# Antibody recognition of a helicase-associated domain-containing protein

The target, from a Prevotellaceae helicase-associated domain-containing protein: MATVNETKWLTKYQQLKDYVEQHHQLPDKKKVENRGLLNWWKYNKKLAKLDKLSEEKLRMLQELSDSRIIKSDKKALFL

The starting antibody Fv: VH: QVQLVQSGAEVKKPGASVKVSCKAFGYTFTYYSIHWVRQAPGQGLEWVGWIRPRDGRTNYAQKFQGRVTMTRDTSISTAYMELSRLRSDDTAVYYCARASHLNYLFRIWGQGTMVTVSS VL: DIQMTQSPSSVSASVGDRVTIACRASEESDDELNWYQQRPGKAPQLLIYAADILQSGVPSRFSGSGSGTDFTLTINSLQPEDFATYYCQQDYSMSVTFGGGTKLEIK

Here is the predicted structure of the unmutated complex.
Amino acid sequence: MATVNETKWLTKYQQLKDYVEQHHQLPDKKKVENRGLLNWWKYNKKLAKLDKLSEEKLRMLQELSDSRIIKSDKKALFL
Amino acid sequence: QVQLVQSGAEVKKPGASVKVSCKAFGYTFTYYSIHWVRQAPGQGLEWVGWIRPRDGRTNYAQKFQGRVTMTRDTSISTAYMELSRLRSDDTAVYYCARASHLNYLFRIWGQGTMVTVSS
Amino acid sequence: DIQMTQSPSSVSASVGDRVTIACRASEESDDELNWYQQRPGKAPQLLIYAADILQSGVPSRFSGSGSGTDFTLTINSLQPEDFATYYCQQDYSMSVTFGGGTKLEIK
């Protein structure tokens, strides 16, 4: 059962995942509309550096980050 | 105890290849990436690339594209870096270092492997 | 790639001195900058991460500051064991770059 904080986390995760799937990169830091998602990503990266991120969340974020690399590489390989 | 242990020093002639190993202890090898960083005598640190042990995916610095191959054997928790068509300016200590895929923060380093390329 | 310009390349100082080392990124890097200490013949060791957070076991005489493009490492009251080479490193991009290093020598 998800708490309010867990639901907020999953909502941001899904928003960022959707962005990365569409654009194959992290949100552009120079655009105001992207700052919330990018700041959320940076916050979680910092939690990982501090060993304060659950194993499940760490794996989810690693897979999200990898989807940028994997999709780019697949595109290049199939050309 | 988390540690990375590298293979011993190598002496090679120009044109040859070298393969350096990095064996991981004390953690789940497939959960972290392995980076390779080299340092020529009296010089700074130079990133060579990384390998992800889970699936073998790699990312190489452009300077080394076409000459470096990174592999791993998950059954023995070991990463490898092979550098081909060696030149005298490839003489360096080669380090492996562990990082997560999210953060290229190197808390754990191997002891280094000296590779000397001379005629 | 983000280029890291480190200065000075070397500095001579005495035990007890205060030393500041600068690192500049060619692109905005927020606070994703790390500092390493390397003693002769040894692998680098992490000192500071996220610009200003001390790694466990690092003495409080070390401090980091900065964000964006300009970063500093400060060592207060130098000790004999602090004479080493120091490197900055960005982990903001998907590639890794190091500064050129600063060799800190005993005067």
């Amino acid at each position: 059962m998800a708490t309010v904080n867990e639901t907020k986390w999953l909502t941001k995760y899904q928003q960022l995942k959707d962005y990365v799937e569409q654009h194959h990169q992290l949100p552009d830091k120079k655009k105001v509309e992207n700052r919330g998602l990018l700041n959320w990503w940076k916050y979680n990266k910092k939690l990982a550096k501090l060993d304060k991120l659950s194993e499940e969340k760490l794996r989810m974020l690693q897979e999200l980050s990898d989807s940028r690399i994997i999709k780019s590489d697949k595109k290049a390989l199939f050309l | 105890q988390v540690q990375l242990v590298q293979s011993g020093a190598e002496v090679k002639k120009p044109g040859a290849s070298v393969k350096v190993s990095c064996k991981a202890f004390g953690y789940t090898f497939t959960y972290y990436s392995i980076h390779w960083v080299r340092q020529a005598p009296g010089q700074g640190l130079e990133w060579v690339g990384w390998i992800r042990p889970r699936d073998g995916r790699t990312n190489y610095a452009q300077k080394f594209q076409g000459r470096v191959t990174m592999t791993r054997d998950t059954s023995i928790s070991t990463a490898y870096m092979e550098l081909s068509r060696l030149r005298s300016d490839d003489t360096a200590v080669y380090y492996c270092a562990r990082a997560s895929h999210l953060n290229y923060l190197f808390r754990i380093w191997g002891q280094g492997t000296m590779v000397t390329v001379s005629s | 790639d983000i280029q890291m310009t480190q200065s000075p390349s070397s500095v001579s100082a005495s035990v007890g001195d205060r030393v500041t080392i600068a690192c500049r990124a060619s692109e905005e890097s927020d606070d994703e900058l790390n500092w390493y200490q390397q003693r002769p013949g040894k692998a680098p060791q992490l000192l500071i991460y996220a610009a200003d957070i001390l790694q466990s076991g690092v003495p409080s005489r070390f401090s980091g500051s900065g964000s964006g493009t300009d970063f500093t490492l400060t060592i207060n009251s130098l000790q004999p064991e602090d004479f080493a080479t120091y490197y900055c490193q960005q982990d903001y991009s998907m590639s890794v770059t190091f500064g050129g290093g600063t060799k800190l020598e005993i005067k």

The site is largely helical. Target Lys42, Lys45, Lys46 and Lys49, with Lys29 on a loop, present positive charge. Trp41, Leu58 and Leu61 offer a hydrophobic patch, while Gln62, Ser65 and Asp66 form a polar stretch leading into a loop that carries Ile70.

Binder residues are marked HC (heavy chain) or LC (light chain), and unmarked residues belong to the target. Numbering is sequential along each chain. All structures and binding changes here are computed predictions, not experimental observations. Each variant is compared with the parent sequence, the best design up to that point.

## 1. HC L102N and LC Y92S

HC Leu102, in CDR-H3, rests against Trp41, Leu58 and Leu61, and LC Tyr92, in CDR-L3, hydrogen-bonds to Lys29. The edits are predicted to render the binder far less sticky toward the target, and are dropped. No reliable pose emerges. A polar amide probably suits the hydrophobic patch poorly, but either edit could be responsible.

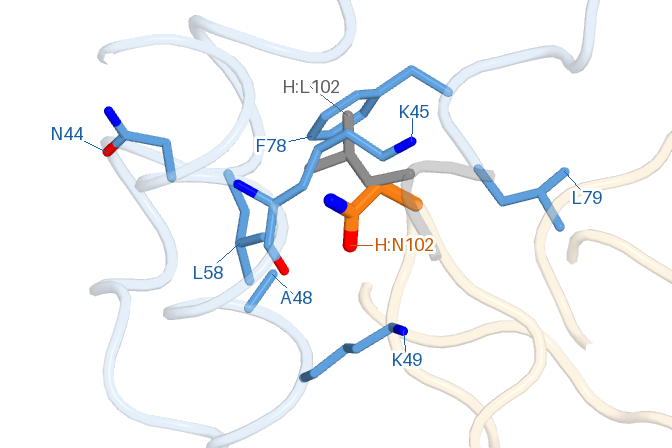
HC L102N near target Lys45, Ala48 and Leu58, with the old side chain gray, the new one orange and target residues blue. Here and below, any dashes link polar atoms that lie close in one sampled model; the text follows the consensus of the predictions, so the two can differ.

## 2. LC D30Q

LC Asp30, in CDR-L1, forms a salt bridge with Lys42. The variant is predicted to be strongly affinity-lowering, so the parent sequence stands. Its binding geometry is uncertain, but neutral glutamine cannot form that bridge, and losing a well-placed charge is the likely cost.

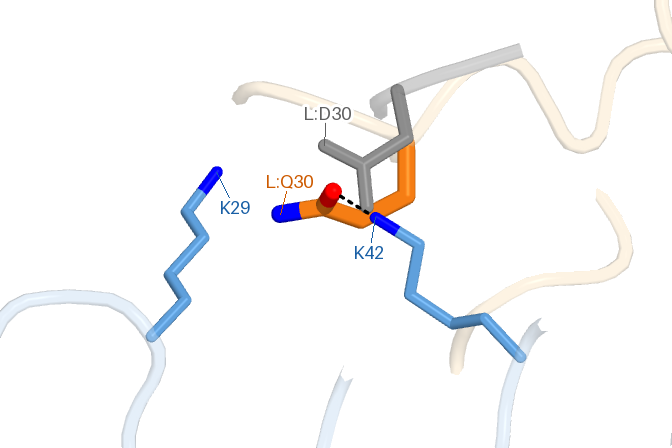
LC D30Q with target Lys29 and Lys42.

## 3. HC R52Y, HC H101Y and LC E28Y

HC Arg52, in CDR-H2, pairs with Asp66, HC His101 lies against Gln62, and LC Glu28 touches Lys29. With tyrosine at all three positions, computed binding comes out far weaker than for the parent sequence, which is retained. The complex cannot be placed with confidence, leaving added bulk and lost charge as untested explanations.

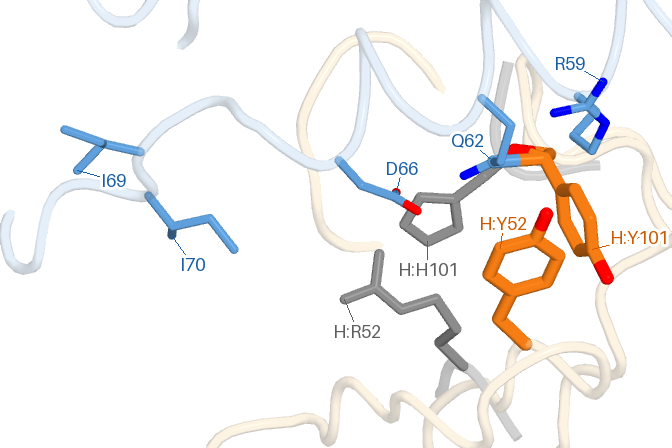
HC H101Y and HC R52Y near target Gln62, Asp66 and Ile70.

## 4. HC R52W, HC L102T and LC D30E

HC Arg52 and LC Asp30 bridge to Asp66 and Lys42 respectively, while HC Leu102 covers the hydrophobic patch. The edits leave the modelled binder much less sticky and are discarded. There is no dependable pose to inspect. Threonine may cover the patch poorly, and glutamate may hold its charge too far out.

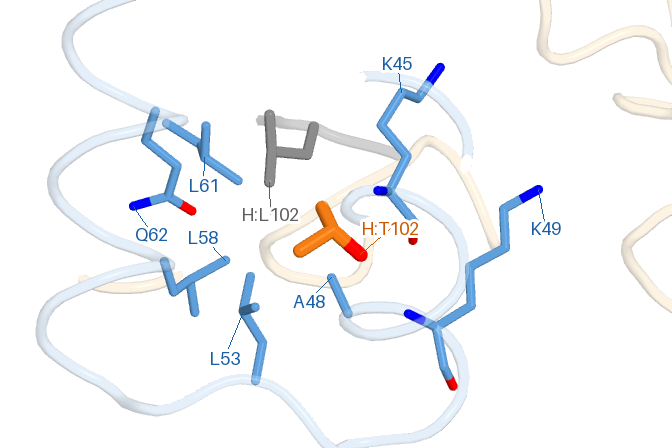
HC L102T, overlaid on the parent pose, with target Leu58, Leu61 and Gln62.

## 5. HC L105V, HC R107Y and LC E28D

In CDR-H3, HC Leu105 leans on Lys49 and HC Arg107 hydrogen-bonds to that lysine's backbone. LC Glu28 contacts Lys29. The variant is classed as affinity-lowering in the prediction and is set aside. Shorter side chains may fail to reach their partners, though no trustworthy structure confirms this.

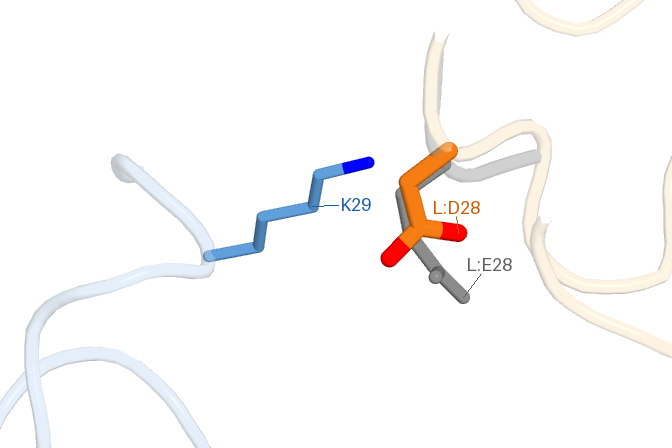
LC E28D, overlaid on the parent pose, beside target Lys29.

## 6. HC S100L and LC S29I

HC Ser100, in CDR-H3, only grazes Gln62, and LC Ser29 has no lasting target contact. With these edits, predicted binding comes out stronger, and both enter the parent sequence.

HC Leu100 now lies against Leu58 and Gln62, while LC Ile29 still lacks a steady partner. HC Trp50 and HC Asn59 gain contact with Ile70, as HC Leu102 leaves Leu58 and LC Glu28 loses its packing against Lys29. Added nonpolar surface at Leu58 plausibly helps, although the edits are not tested separately.

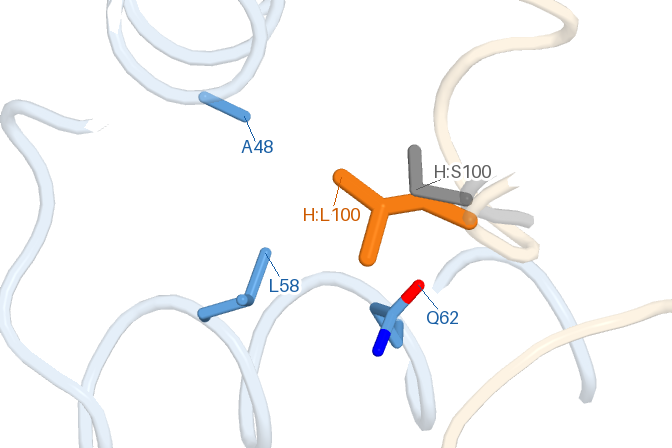
HC S100L with target Ala48, Leu58 and Gln62.

## 7. HC R52Y, HC N59V and HC L100Y

HC Arg52 pairs with Asp66, HC Asn59 touches Ile70, and HC Leu100 meets Leu58 and Gln62. The edits are expected to make the binder less sticky and are not kept. HC Tyr52 hydrogen-bonds to Gln62 and HC Tyr100 to Asp51, but HC Val59 merely brushes Ile69. HC Trp50 and HC Arg57 leave Ile70, and the latter also loses Asp73. These losses may outweigh the new bonds.

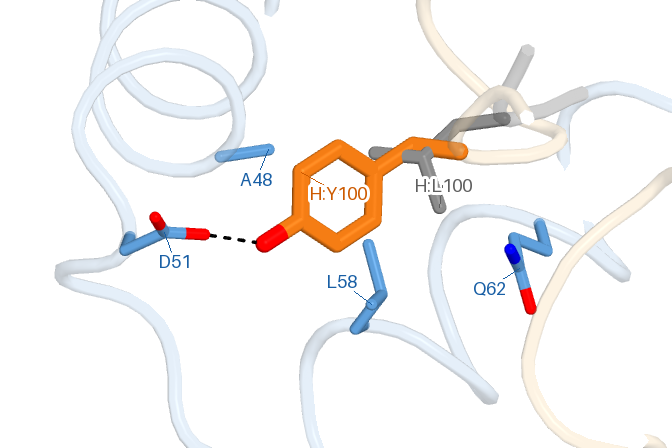
HC L100Y with target Asp51, Leu58 and Gln62.

## 8. HC R57W

HC Arg57, in CDR-H2, hydrogen-bonds to the backbones of Asp66 and Arg68, touches Ile70 and forms a salt bridge with Asp73. The edit is computed to be affinity-lowering and is dropped. Tryptophan rests against Asp66, Ile69 and Lys71 without those polar bonds, and other binder residues let go of Ile70. Aromatic packing apparently cannot replace arginine's charged hydrogen-bond donors.

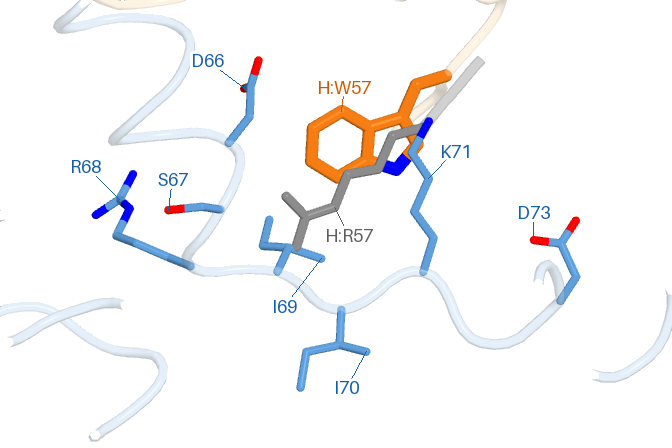
HC R57W with target Asp66, Arg68, Ile70 and Asp73.

## 9. LC Y92D

LC Tyr92 hydrogen-bonds to Lys29. With aspartate there, modelled binding comes out stronger than for the parent sequence, and the edit is carried forward. LC Asp92 forms salt bridges with Lys29 and Lys42, while LC Glu32 trades its bridge to Lys49 for one to Lys42. A carboxylate likely complements these clustered lysines better than a neutral hydroxyl does.

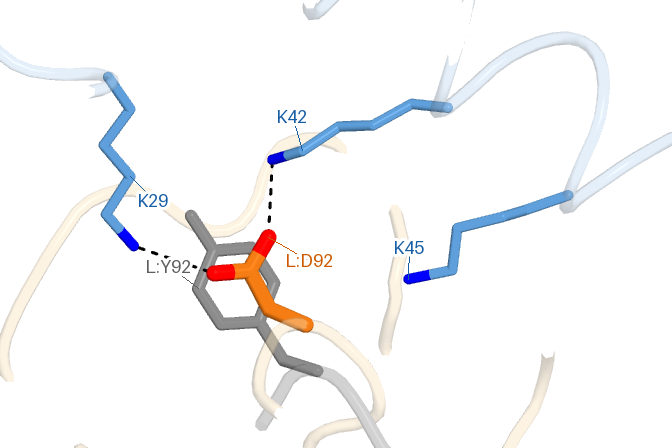
LC Y92D with target Lys29, Lys42 and Lys45.

## 10. HC R52G

HC Arg52 lies against Asp66 in a salt bridge. Removing its side chain leaves predicted stickiness about the same, and the parent sequence stays. Glycine makes no persistent contact, but HC His101 picks up a hydrogen bond to Asp66, which may compensate.

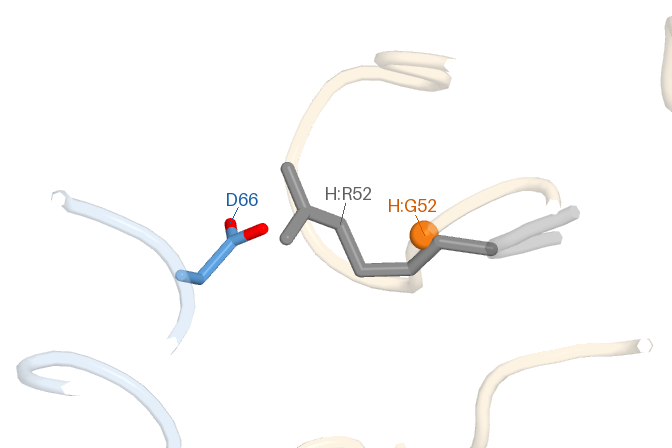
HC R52G beside target Asp66.

## 11. HC R52Q

The same partner of Asp66 becomes a neutral amide. The variant is predicted to be affinity-preserving and does not replace the parent sequence. HC Gln52 and HC His101 both hydrogen-bond to Asp66. As with glycine, this salt bridge appears replaceable.

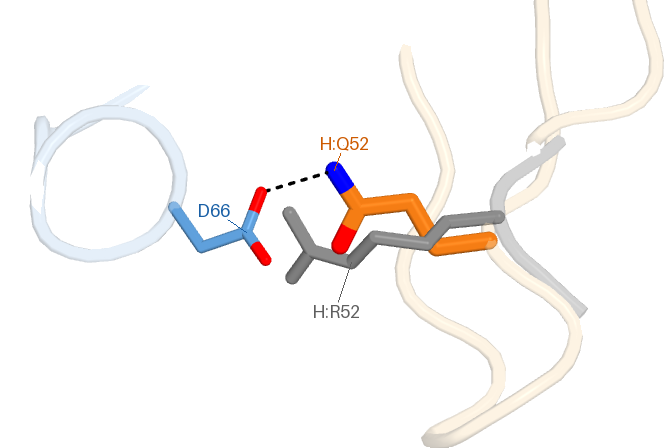
HC R52Q beside target Asp66.

## 12. HC D55N, HC H101N and HC N103E

HC Asp55, in CDR-H2, has no steady target partner. HC His101 touches Gln62 and makes a backbone hydrogen bond to it, while HC Asn103 contacts Lys45 and Lys49 and bonds to the Lys45 backbone. With these edits, computed binding comes out stronger, and all three join the parent sequence.

HC Asn55 hydrogen-bonds to Asp66, and HC Asn101 adds a backbone bond to Ser65. HC Glu103 stays against both lysines but loses the hydrogen bond. Elsewhere, HC Tyr31 bonds to Gln62 and HC Arg57 bridges to Asp66. Removing negative charge near Asp66 and adding it near the lysines may help, but no single edit can be credited.

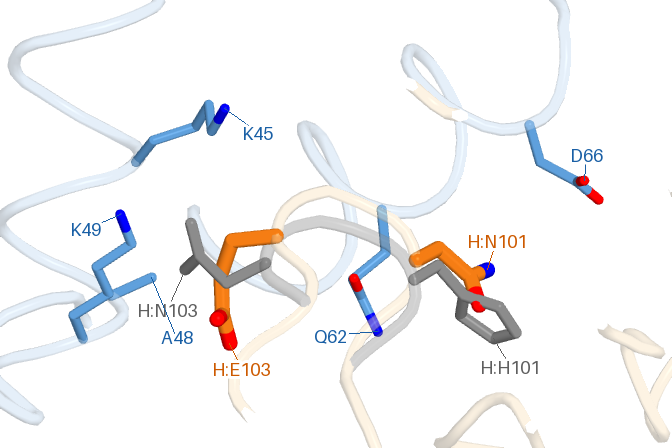
HC H101N and HC N103E with target Lys45, Lys49, Gln62 and Asp66.

## 13. HC R57K and HC N101F

HC Arg57 bridges to Asp66 and Asp73 and bonds to the target backbone, while HC Asn101 bonds to Gln62 and Ser65. The edits render the binder less sticky in the prediction and are discarded. HC Lys57 keeps the bond to the Asp66 backbone but neither salt bridge, and HC Phe101 simply rests on Gln62. The thinner polar network probably explains the decline.

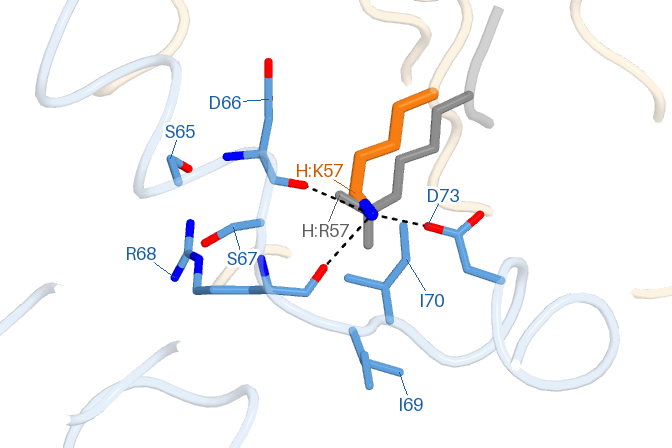
HC R57K with target Asp66, Arg68, Ile70 and Asp73.

## 14. HC R52H, HC L102W and LC E28D

HC Arg52 pairs with Asp66, HC Leu102 sits among Trp41, Lys45, Leu61 and Gln62, and LC Glu28 makes a backbone hydrogen bond to Lys29. The variant is modelled as affinity-lowering and is not adopted. HC His52 hydrogen-bonds to Asp66, and LC Asp28 keeps the Lys29 bond. HC Trp102 spreads over more target surface but loses the leucine's backbone bond to Gln62. Its bulk may disturb the loop, though the contacts do not settle the cause.

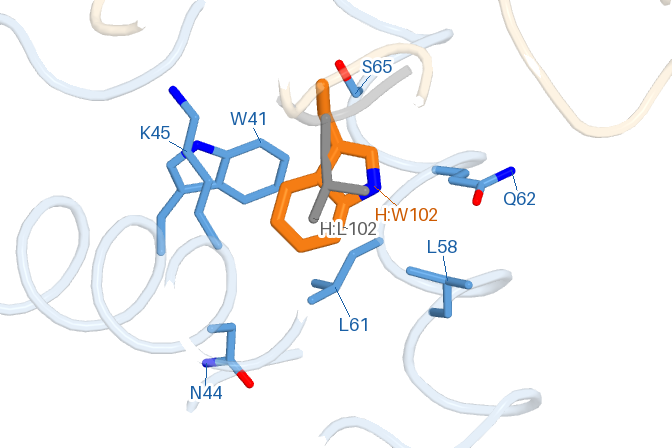
HC L102W with target Trp41, Leu58, Leu61 and Gln62.

## 15. HC N101H

HC Asn101 makes backbone hydrogen bonds to Gln62 and Ser65. With histidine restored, predicted binding comes out about equal to that of the parent sequence, which is kept. HC His101 gives up the Ser65 bond and gains one to Asp66, perhaps an even exchange. This suggests that variant 12 owes more to its other edits.

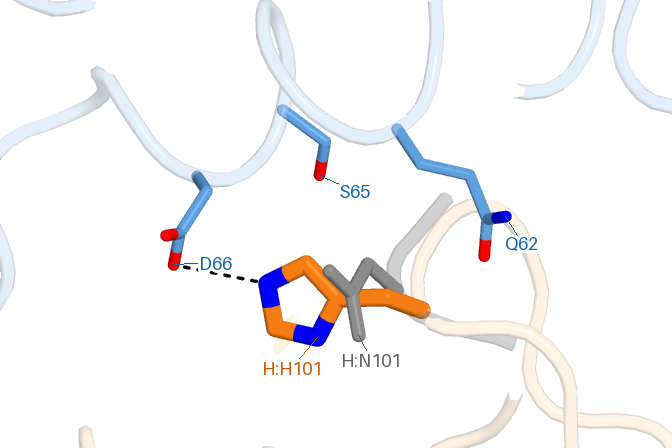
HC N101H with target Gln62, Ser65 and Asp66.

## 16. HC L102H and LC A50I

HC Leu102 occupies the hydrophobic patch, and LC Ala50, in CDR-L2, scarcely reaches Lys46. The edits are predicted to make the binder far less sticky and are dropped. LC Ile50 meets Lys46, Lys49 and Leu50. HC His102 stays on the patch but loses Gln62, as does HC Leu100, and HC Arg57 loses its bridge to Asp66. A polar ring on a nonpolar surface may be costly, and crowding by isoleucine is also possible.

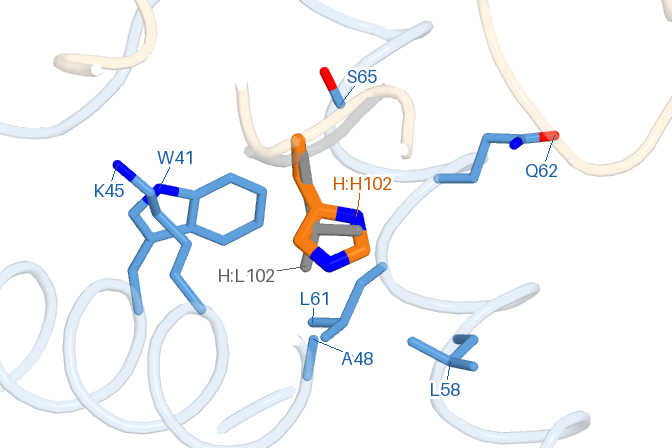
HC L102H with target Trp41, Lys45, Leu61 and Gln62.

## What the predictions favor

The best design is variant 12: VH: QVQLVQSGAEVKKPGASVKVSCKAFGYTFTYYSIHWVRQAPGQGLEWVGWIRPRNGRTNYAQKFQGRVTMTRDTSISTAYMELSRLRSDDTAVYYCARALNLEYLFRIWGQGTMVTVSS VL: DIQMTQSPSSVSASVGDRVTIACRASEEIDDELNWYQQRPGKAPQLLIYAADILQSGVPSRFSGSGSGTDFTLTINSLQPEDFATYYCQQDDSMSVTFGGGTKLEIK

It carries HC D55N, S100L, H101N and N103E, with LC S29I and Y92D. It is predicted to bind far better than the start, with a confidently modelled interface.

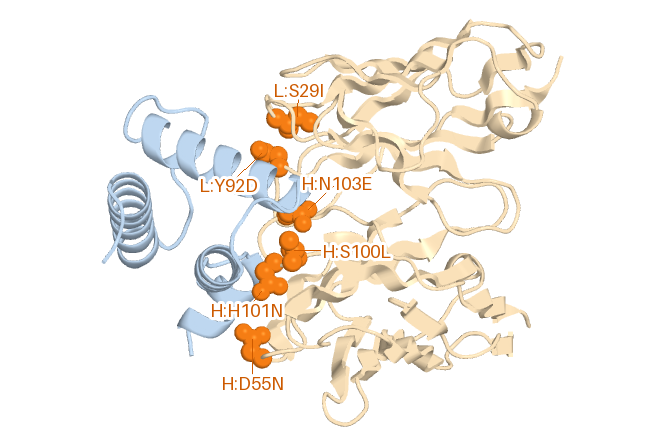
The final complex, with the target pale blue, the binder pale orange and side chains that differ from the start as orange spheres.

The predictions favor an acidic light chain facing the target's lysines, through LC Asp30, LC Asp31, LC Glu32, LC Asp91 and LC Asp92. Single edits support aspartate at LC positions 30 and 92. In CDR-H3 they favor leucines at HC positions 100 and 102, near Gln62 and the hydrophobic patch, although that evidence comes from combined edits. In CDR-H2 they favor HC Arg57, which engages Asp66, Asp73 and the target backbone. HC position 101 accepts asparagine or histidine, and HC position 52 tolerates glycine or glutamine.

The changes to avoid are neutralizing LC Asp30, replacing HC Arg57 and, less certainly, putting polar or oversized side chains at HC position 102. Every variant that introduces tyrosine, phenylalanine or tryptophan lowers predicted binding, so matched charge and fit appear to matter more here than added bulk.